# Fitting a nanobody to a cupin domain

The target is a protein containing a cupin type-2 domain. The site comprises its strand residues Thr57, Glu59, His61, Phe62, Ser65, Ile66, Ile68, Asn70 and Glu73, and loop residues Trp41, Arg63, Asp64, Gln88 and Asn89, all numbered along the chain below.

Target sequence: MKPINVKEKFKSFKAQWSPHQIAVVDNMQVLLAKLKDEFVWHKHEQEDELFFVQKGTLEMHFRDSIEIVNQGEIIVVPKGVEHCPKTQNGEEVHVLLFEKLDTKHTGNVIDKKTKTHYPKI

Starting nanobody: QVQLQESGGGLVQPGGSLRLSCAASGFTMSRALMRWYRQAPGEEREFVAFISSSGDRTNYADSVKGRFTISRDNGKNTLYLQMNSLKPEDTAVYFCVATRPGEPDSWGQGTQVTVSS

Backbone model:
Amino acid sequence: MKPINVKEKFKSFKAQWSPHQIAVVDNMQVLLAKLKDEFVWHKHEQEDELFFVQKGTLEMHFRDSIEIVNQGEIIVVPKGVEHCPKTQNGEEVHVLLFEKLDTKHTGNVIDKKTKTHYPKI
Amino acid sequence: QVQLQESGGGLVQPGGSLRLSCAASGFTMSRALMRWYRQAPGEEREFVAFISSSGDRTNYADSVKGRFTISRDNGKNTLYLQMNSLKPEDTAVYFCVATRPGEPDSWGQGTQVTVSS
Repeated sequence: MKPINVKEKFKSFKAQWSPHQIAVVDNMQVLLAKLKDEFVWHKHEQEDELFFVQKGTLEMHFRDSIEIVNQGEIIVVPKGVEHCPKTQNGEEVHVLLFEKLDTKHTGNVIDKKTKTHYPKI
Repeated sequence: QVQLQESGGGLVQPGGSLRLSCAASGFTMSRALMRWYRQAPGEEREFVAFISSSGDRTNYADSVKGRFTISRDNGKNTLYLQMNSLKPEDTAVYFCVATRPGEPDSWGQGTQVTVSS
């Protein structure tokens, strides 16, 4: 098994709001995503989702609070909790996601940003 | 009705200081992210500073780092911007911006800051 360099993997794609799979661990996947501006409000009914900020500052909006996640910090969004990831001031934020396989990045919300298959890199 | 009222602007010489205030009414500031933006004539609005709802996280535009300090007093429902070592380039209308959870941004009307050489 060879180590995966997360910074180098981020260099291999430019698309925003497009999670890219870099590893599979049991029934879980490790995804990288580049975030900018705001996503859609959504929730994942059957799985938790971990965000690990690799670069920048993530604004995680919940219906009753807003959490600021700095580089090097994680936030776990429990199943059933509606959320909307946003970035500040037009900055691009890099995140590592950890979640079950077969998760849509928009949860149950169908939107032009919905992806049913993540590219492997 | 949500309202944001900026004050404390004015005319100041280069190297001087000003302290801006933004009084919030119609909502409790303690749950809102607060920001300052500025707009010079003929230019787009520019981010200046950000402070989290509890006040424990802040960020600044590179052009103001080390010179400006954002702060909040949730008990007084008020946001502040301390501006030190002012430059002519800081001349702008300064806007207070509130983001409440699940709501779009609310903008104040702005206060003029003029730094004359």

Nanobody numbering is also sequential, rather than Kabat or IMGT. All structures and binding effects here come from computation, not experiment. Each round mutates the parent, the best nanobody so far, which changes only when a variant beats it.

## The binding loops along the target's strands

Round 1 makes Thr99→Leu/Pro101→Ala in CDR3. Thr99 grazes target His61 and Ile66, while Pro101 rests on target Asp64, Ser65 and Ile66. What happens to binding?

It is predicted to deteriorate sharply, with no reliable pose. Proline's rigid ring may shape the loop, but either mutation could be responsible.

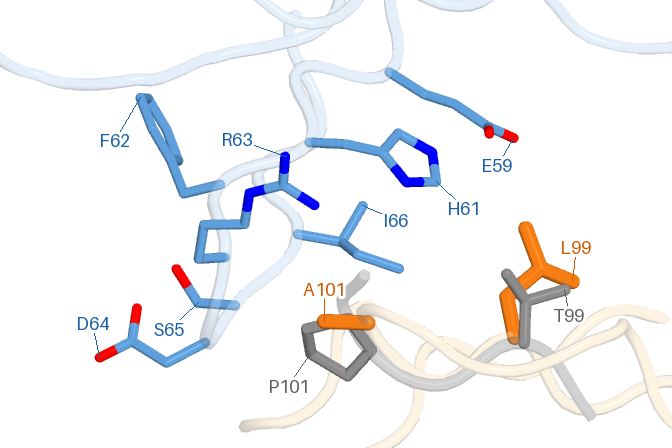
Thr99→Leu/Pro101→Ala near target His61 and Ile66, with old side chains gray, new ones orange and target residues blue. The close-ups each come from a single predicted structure, whose polar contacts are dashed; a bond that most other predictions lack is treated as absent in the text.

Round 2 makes Arg57→Lys/Asn59→Ser in CDR2. Arg57 lies against target Ile68, hydrogen-bonds to its backbone and forms a salt bridge with target Glu73; Asn59 brushes target Gln88. Would this variant bind less well than the parent?

No, about as well, by prediction, so the parent stays. Lysine, also long and positive, reproduces arginine's contacts, while Ser59 has no lasting contact.

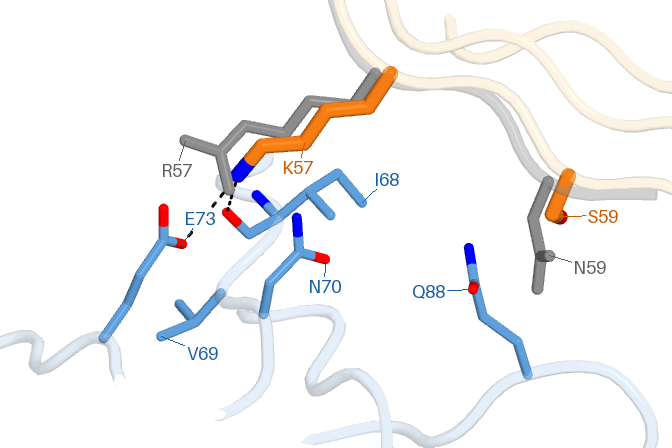
Arg57→Lys/Asn59→Ser near target Ile68, Glu73 and Gln88.

Round 3 makes Leu33→Ile/Pro101→Leu. Leu33, in CDR1, sits against target Glu59, Ile66 and Ile68, and Pro101 covers target Asp64 to Ile66. Gain, loss or no change?

A large predicted loss, without a credible pose. Both variants lacking Pro101 fare badly, suggesting that it matters, though neither isolates it.

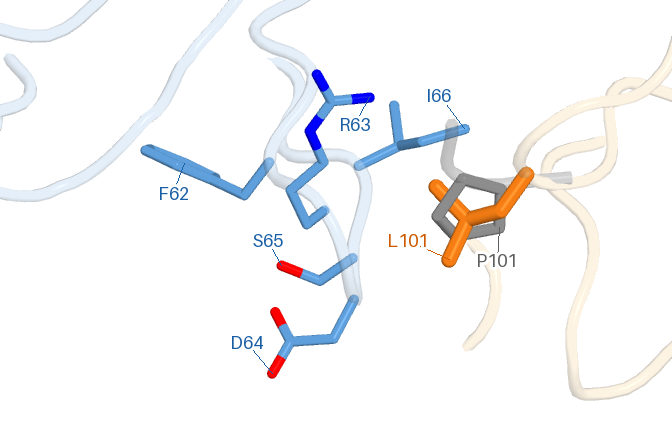
Pro101→Leu beside target Asp64, Ser65 and Ile66.

Round 4 makes Leu33→Gln/Gly102→Leu. Leu33 touches the target's two isoleucines and Glu59; Gly102, in CDR3, skims target Trp41, Phe62 and Arg63. Can you tell whether this variant binds less or more avidly?

Far less avidly, the model predicts, and its placement is uncertain. A polar amide may suit the isoleucines poorly, or Leu102 may crowd the loop.

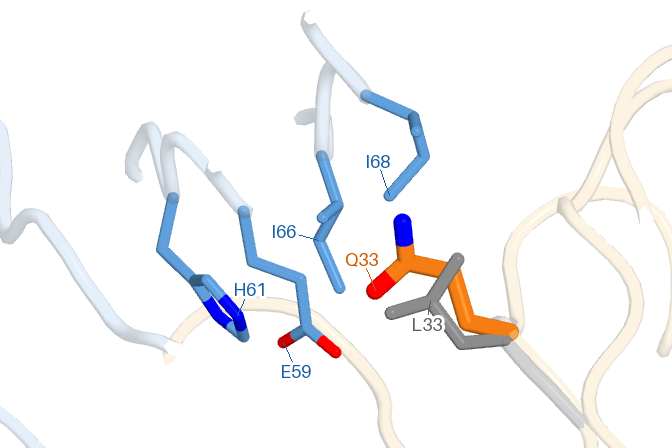
Leu33→Gln laid onto the earlier pose, near target Glu59, Ile66 and Ile68.

Round 5 makes Thr99→Ile alone, where threonine just reaches target His61 and Ile66. Is this variant worse at binding?

Yes, it is predicted to be worse, and no dependable pose emerges. Threonine's small size or its hydroxyl may matter more than its light contacts suggest.

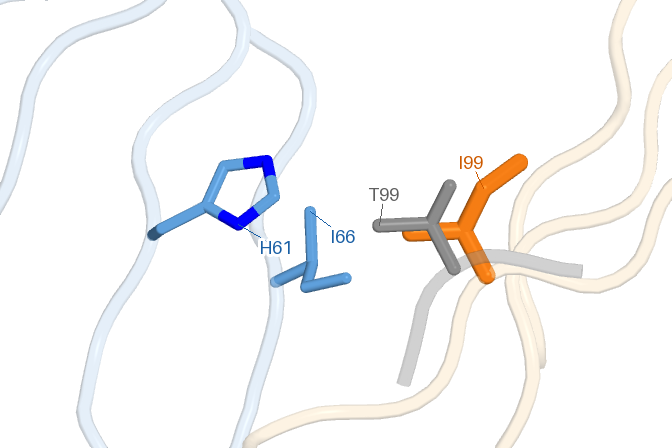
Thr99→Ile beside target His61 and Ile66.

Round 6 makes Leu33→Val/Glu103→Gly. Leu33 meets target Glu59, Ile66 and Ile68, whereas Glu103, in CDR3, has no persistent target contact. How does binding respond?

It is predicted to improve, and this variant becomes the parent. Val33 touches only target Ile66, and Gly103 stays clear. A smaller hydrophobic side chain might fit better, or glycine might relax CDR3; the contacts do not settle it.

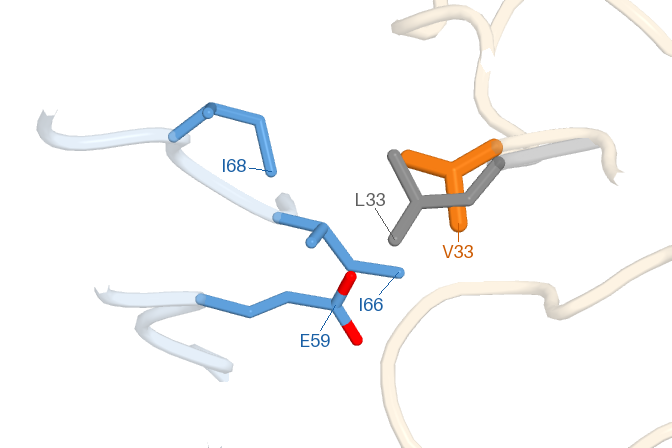
Leu33→Val near target Glu59, Ile66 and Ile68.

## The edges of the site

Round 7 makes Val33→Leu/Gly102→Arg. Val33 rests on target Ile66, and Gly102 lightly touches target Trp41, Phe62 and Arg63. Would this variant bind less well?

Yes, far less well in the prediction, with no trustworthy pose. Leu33 is tolerated in the starting design, so suspicion falls on Arg102, bulky and positive near target Arg63.

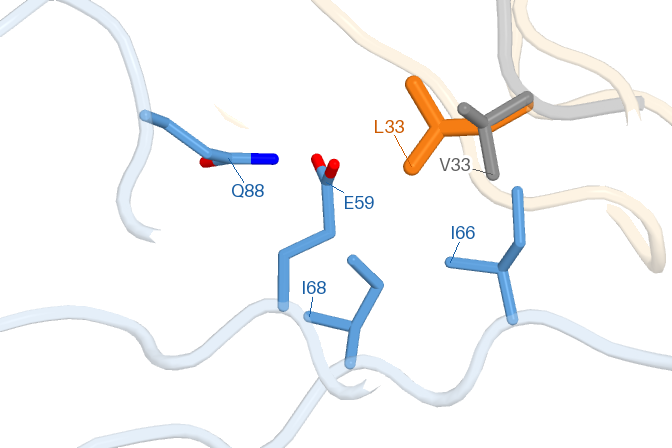
Val33→Leu near target Glu59, Ile66 and Ile68.

Round 8 makes Arg31→Asn/Arg57→Tyr. Arg31, in CDR1, leans on target Asp64 and hydrogen-bonds to its backbone; Arg57 holds target Ile68 and Glu73. Gain, loss or no change?

Essentially no predicted change, so the parent stays. Asn31 loses steady contact, while Tyr57 lies against target Thr57, Ile68 and Asn70 and hydrogen-bonds to target Gln88. These contacts may offset the lost bonds.

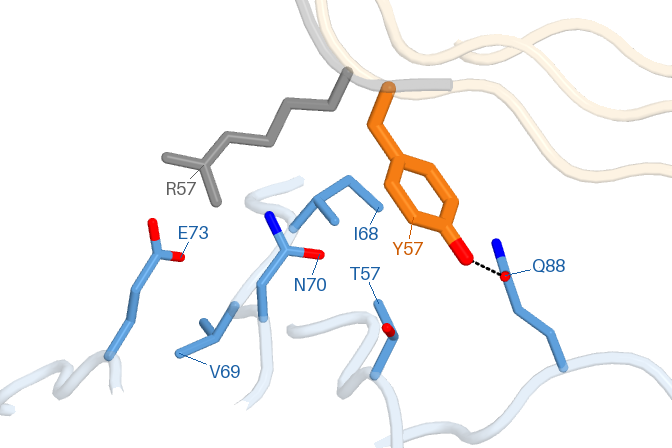
Arg57→Tyr among target Thr57, Ile68, Asn70 and Gln88.

Round 9 makes Arg31→Lys/Gly102→Val. Arg31 engages target Asp64, and Gly102 grazes target Trp41, Phe62 and Arg63. Would you expect less or more avid binding?

More avid, by prediction, and both mutations carry forward. Lys31 keeps the hydrogen bond to the Asp64 backbone, Val102 settles against Trp41 and Arg63, and the binder's Pro101 gains a backbone hydrogen bond to target His61. Valine plausibly fills a small space and steadies CDR3, though its share is not isolated.

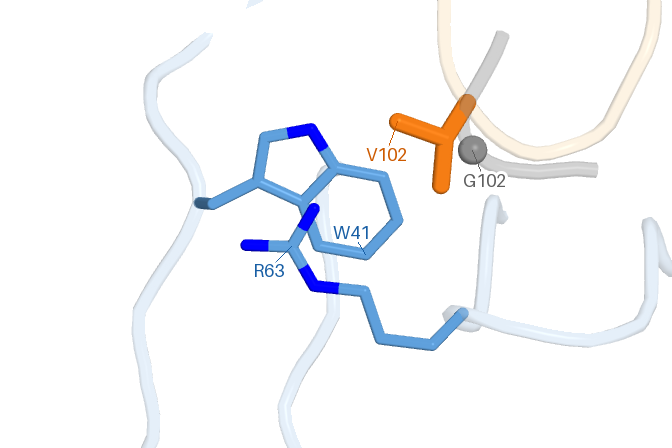
Gly102→Val beside target Trp41 and Arg63.

## CDR2 and the surface around target Ile68

Round 10 makes Ser52→Arg in CDR2, where serine only brushes target Ile68. Is this variant worse at binding?

Yes, much worse by prediction, with no convincing pose. There is probably too little room for so long a side chain.

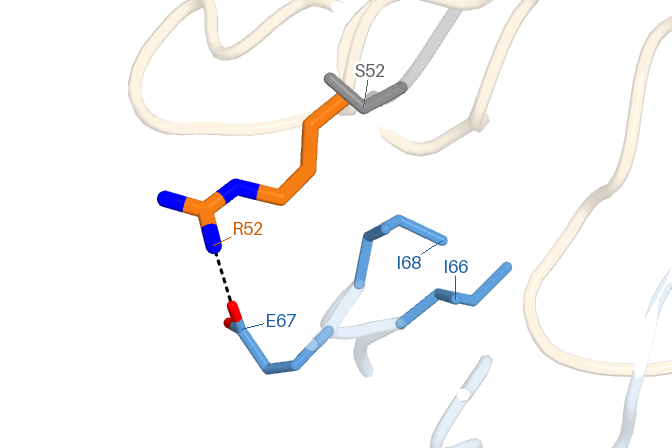
Ser52→Arg near target Ile66, Glu67 and Ile68.

Round 11 makes Ser52→Asn/Arg57→Lys. Ser52 skims target Ile68, while Arg57 grips that residue and pairs with target Glu73. What happens to binding?

It is predicted to improve, giving a new parent. Asn52 still skims Ile68, and Lys57 keeps the packing, backbone hydrogen bond and salt bridge. These unchanged contacts leave the gain unexplained.

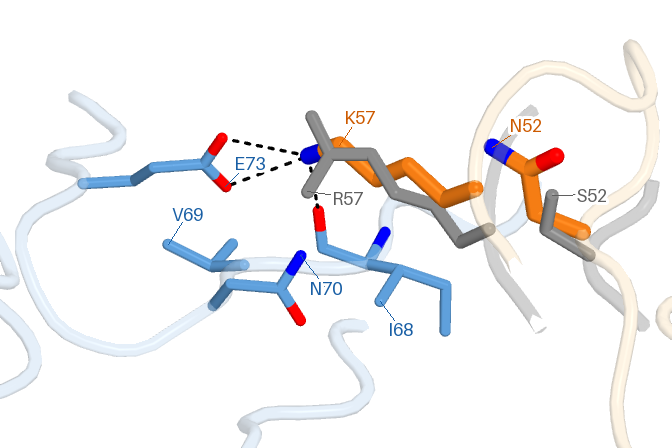
Ser52→Asn/Arg57→Lys near target Ile68 and Glu73.

Round 12 makes Asn52→Asp/Thr99→Glu. Asn52 grazes target Ile68, and Thr99 grazes target Glu59, His61 and Ile66. Would this variant bind less well?

Yes, far less well, the model predicts, and the pose becomes unreliable. Both mutations add negative charge at an acidic site, and Glu99 could be repelled by target Glu59.

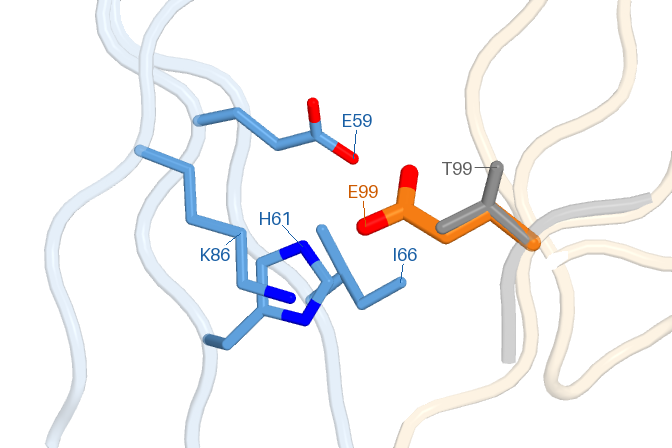
Thr99→Glu laid onto the earlier pose, near target Glu59, His61 and Ile66.

Round 13 makes Lys57→Asp, replacing the partner of target Ile68 and Glu73. Gain, loss or no change?

A large predicted loss, with no settled pose. Aspartate is probably too short to cover Ile68 as arginine, lysine and tyrosine can, and its charge would repel Glu73.

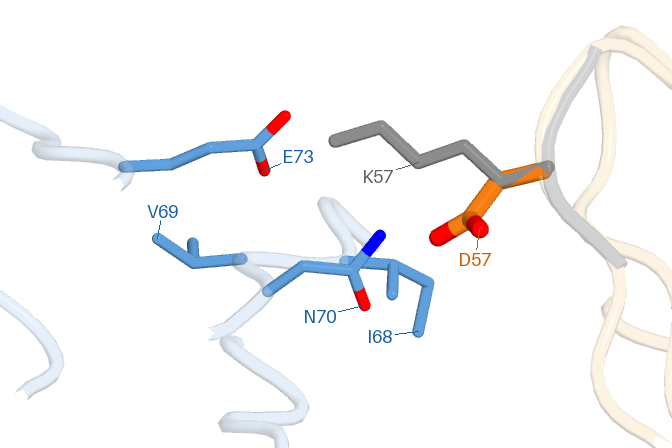
Lys57→Asp laid onto the earlier pose, near target Ile68 and Glu73.

Round 14 makes Asn52→Met/Lys57→Tyr. Both old residues touch target Ile68, and Lys57 also pairs with target Glu73. Is binding less or more avid?

Far less avid, by prediction, without a credible pose. Tyr57 is tolerated in round 8, so Met52 may be too long, like Arg52, or the two large residues may crowd each other.

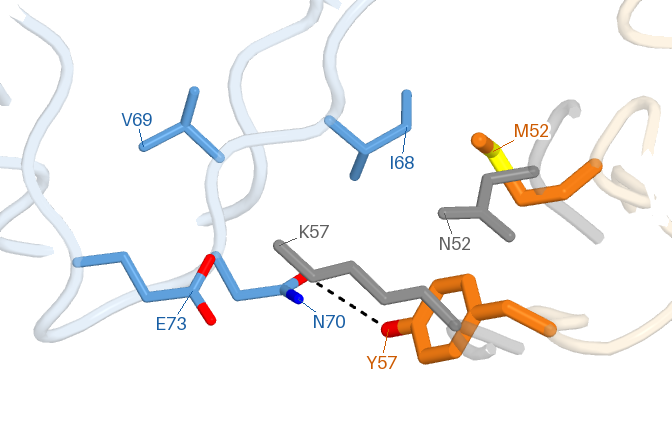
Asn52→Met/Lys57→Tyr near target Ile68 and Glu73.

## Around target Trp41 and Glu59

Round 15 makes Val102→Leu, where valine rests on target Trp41 and Arg63. Is this variant worse at binding?

Yes, it is predicted to be much worse. Leucine touches the same residues, but the hydrogen bond from the binder's Pro101 backbone to target His61 disappears. The longer side chain probably displaces the loop.

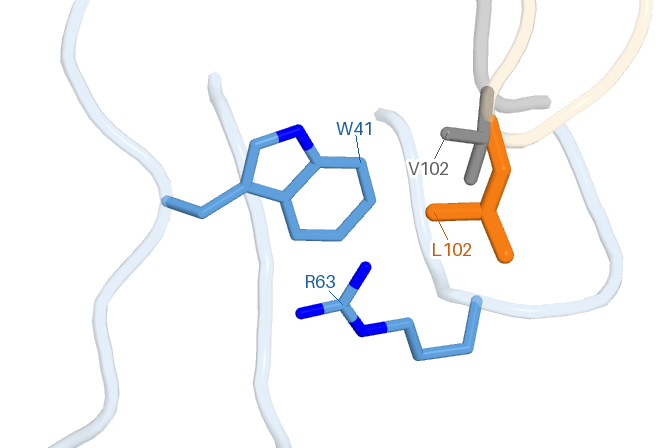
Val102→Leu beside target Trp41 and Arg63.

Round 16 makes Val33→Asp/Arg35→Ala in CDR1. Val33 touches target Ile66, and Arg35 forms a salt bridge with target Glu59. What happens to binding?

It is predicted to fall steeply, with no dependable pose. Putting a charge against isoleucine and removing the salt bridge could each be costly.

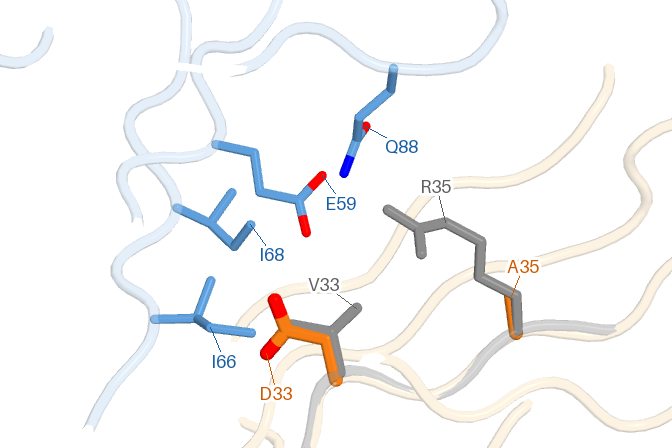
Val33→Asp/Arg35→Ala laid onto the earlier pose, near target Glu59 and Ile66.

Round 17 makes Arg35→Glu alone, changing the partner of target Glu59. Would this variant bind less well?

Yes, far less well by prediction, and its placement is uncertain. An attraction presumably becomes a repulsion between two carboxylates.

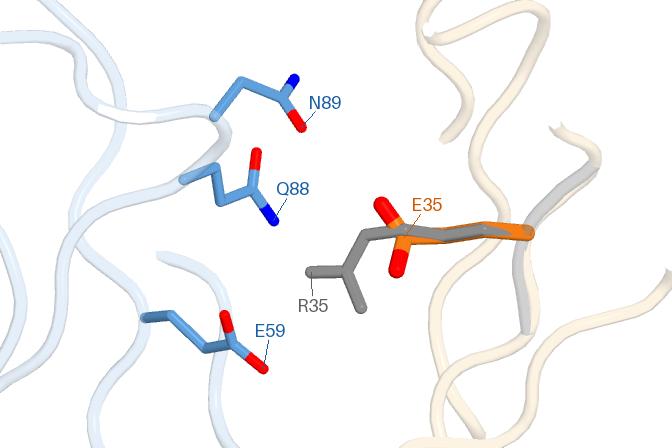
Arg35→Glu laid onto the earlier pose, near target Glu59 and Gln88.

Round 18 makes Arg35→Asn/Val102→Phe. Arg35 pairs with target Glu59, and Val102 meets target Trp41 and Arg63. Gain, loss or no change?

A large predicted loss. Asn35 merely brushes target Gln88, Phe102 keeps only Arg63, and the binder's Pro101 loses its hydrogen bond to target His61. The missing charge and the extra bulk may both contribute.

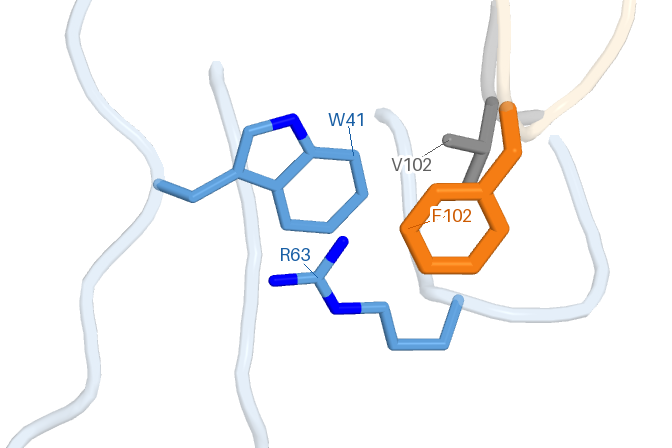
Val102→Phe beside target Trp41 and Arg63.

Round 19 makes Phe50→Glu in CDR2, where the ring lies against target Ile68 and Gln88. Can you tell whether this variant binds less or more avidly?

More avidly, the model predicts, and the mutation is kept. Glu50 sits near the like-charged target Glu59, so its own contacts do not explain the gain. Elsewhere, binder Arg35 now touches target Gln88, framework Tyr37 touches target Asn89, and binder Asn59 hydrogen-bonds to target Asn70. Removing the ring may let these surfaces close together.

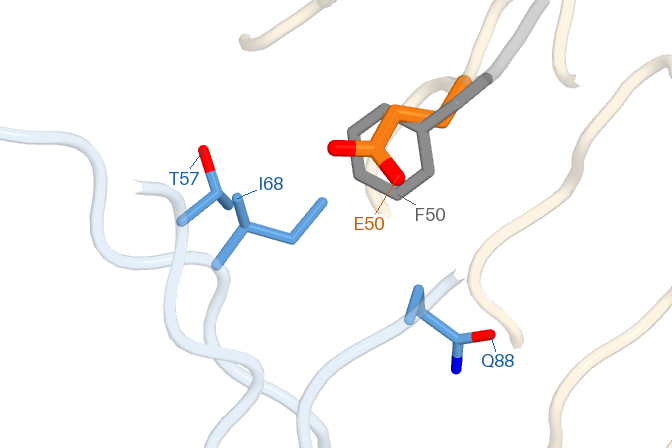
Phe50→Glu near target Thr57, Ile68 and Gln88.

## What the target asks of a binder

The best design carries Arg31→Lys/Leu33→Val/Phe50→Glu/Ser52→Asn/Arg57→Lys/Gly102→Val/Glu103→Gly. It is predicted to bind far better than the start, with a confidently modelled interface.

Final nanobody: QVQLQESGGGLVQPGGSLRLSCAASGFTMSKAVMRWYRQAPGEEREFVAEINSSGDKTNYADSVKGRFTISRDNGKNTLYLQMNSLKPEDTAVYFCVATRPVGPDSWGQGTQVTVSS

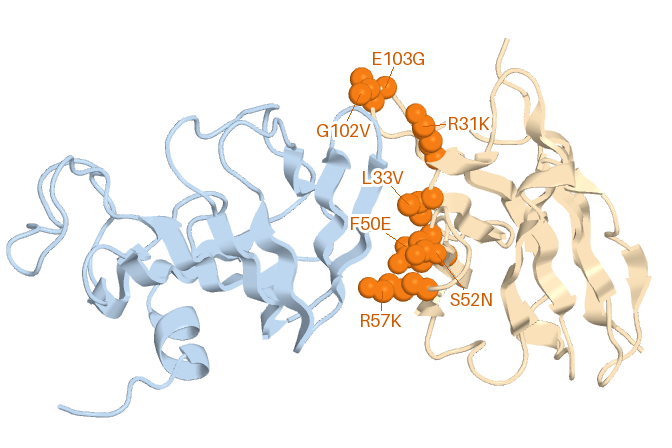
The final complex, with the target pale blue, the binder pale orange and side chains that differ from the start as orange spheres.

The predictions favor arginine at binder position 35, facing target Glu59, and a long positive side chain at 57, spanning target Ile68 and Glu73, although tyrosine can be tolerated there. They favor compact nonpolar residues elsewhere: Val33 on the target's two isoleucines, Pro101 along target Asp64 to Ile66 with its backbone bonded to His61, and Val102 against target Trp41 and Arg63. Binder Tyr37 and Phe47 meet target Asn89, binder Asn59 bonds to target Asn70, and glutamate is preferred to phenylalanine at 50.

They also favor keeping Thr99 and a small, neutral polar residue at 52. They argue against long side chains at 52, anything larger than valine at 102, and negative charge at 35 or 57.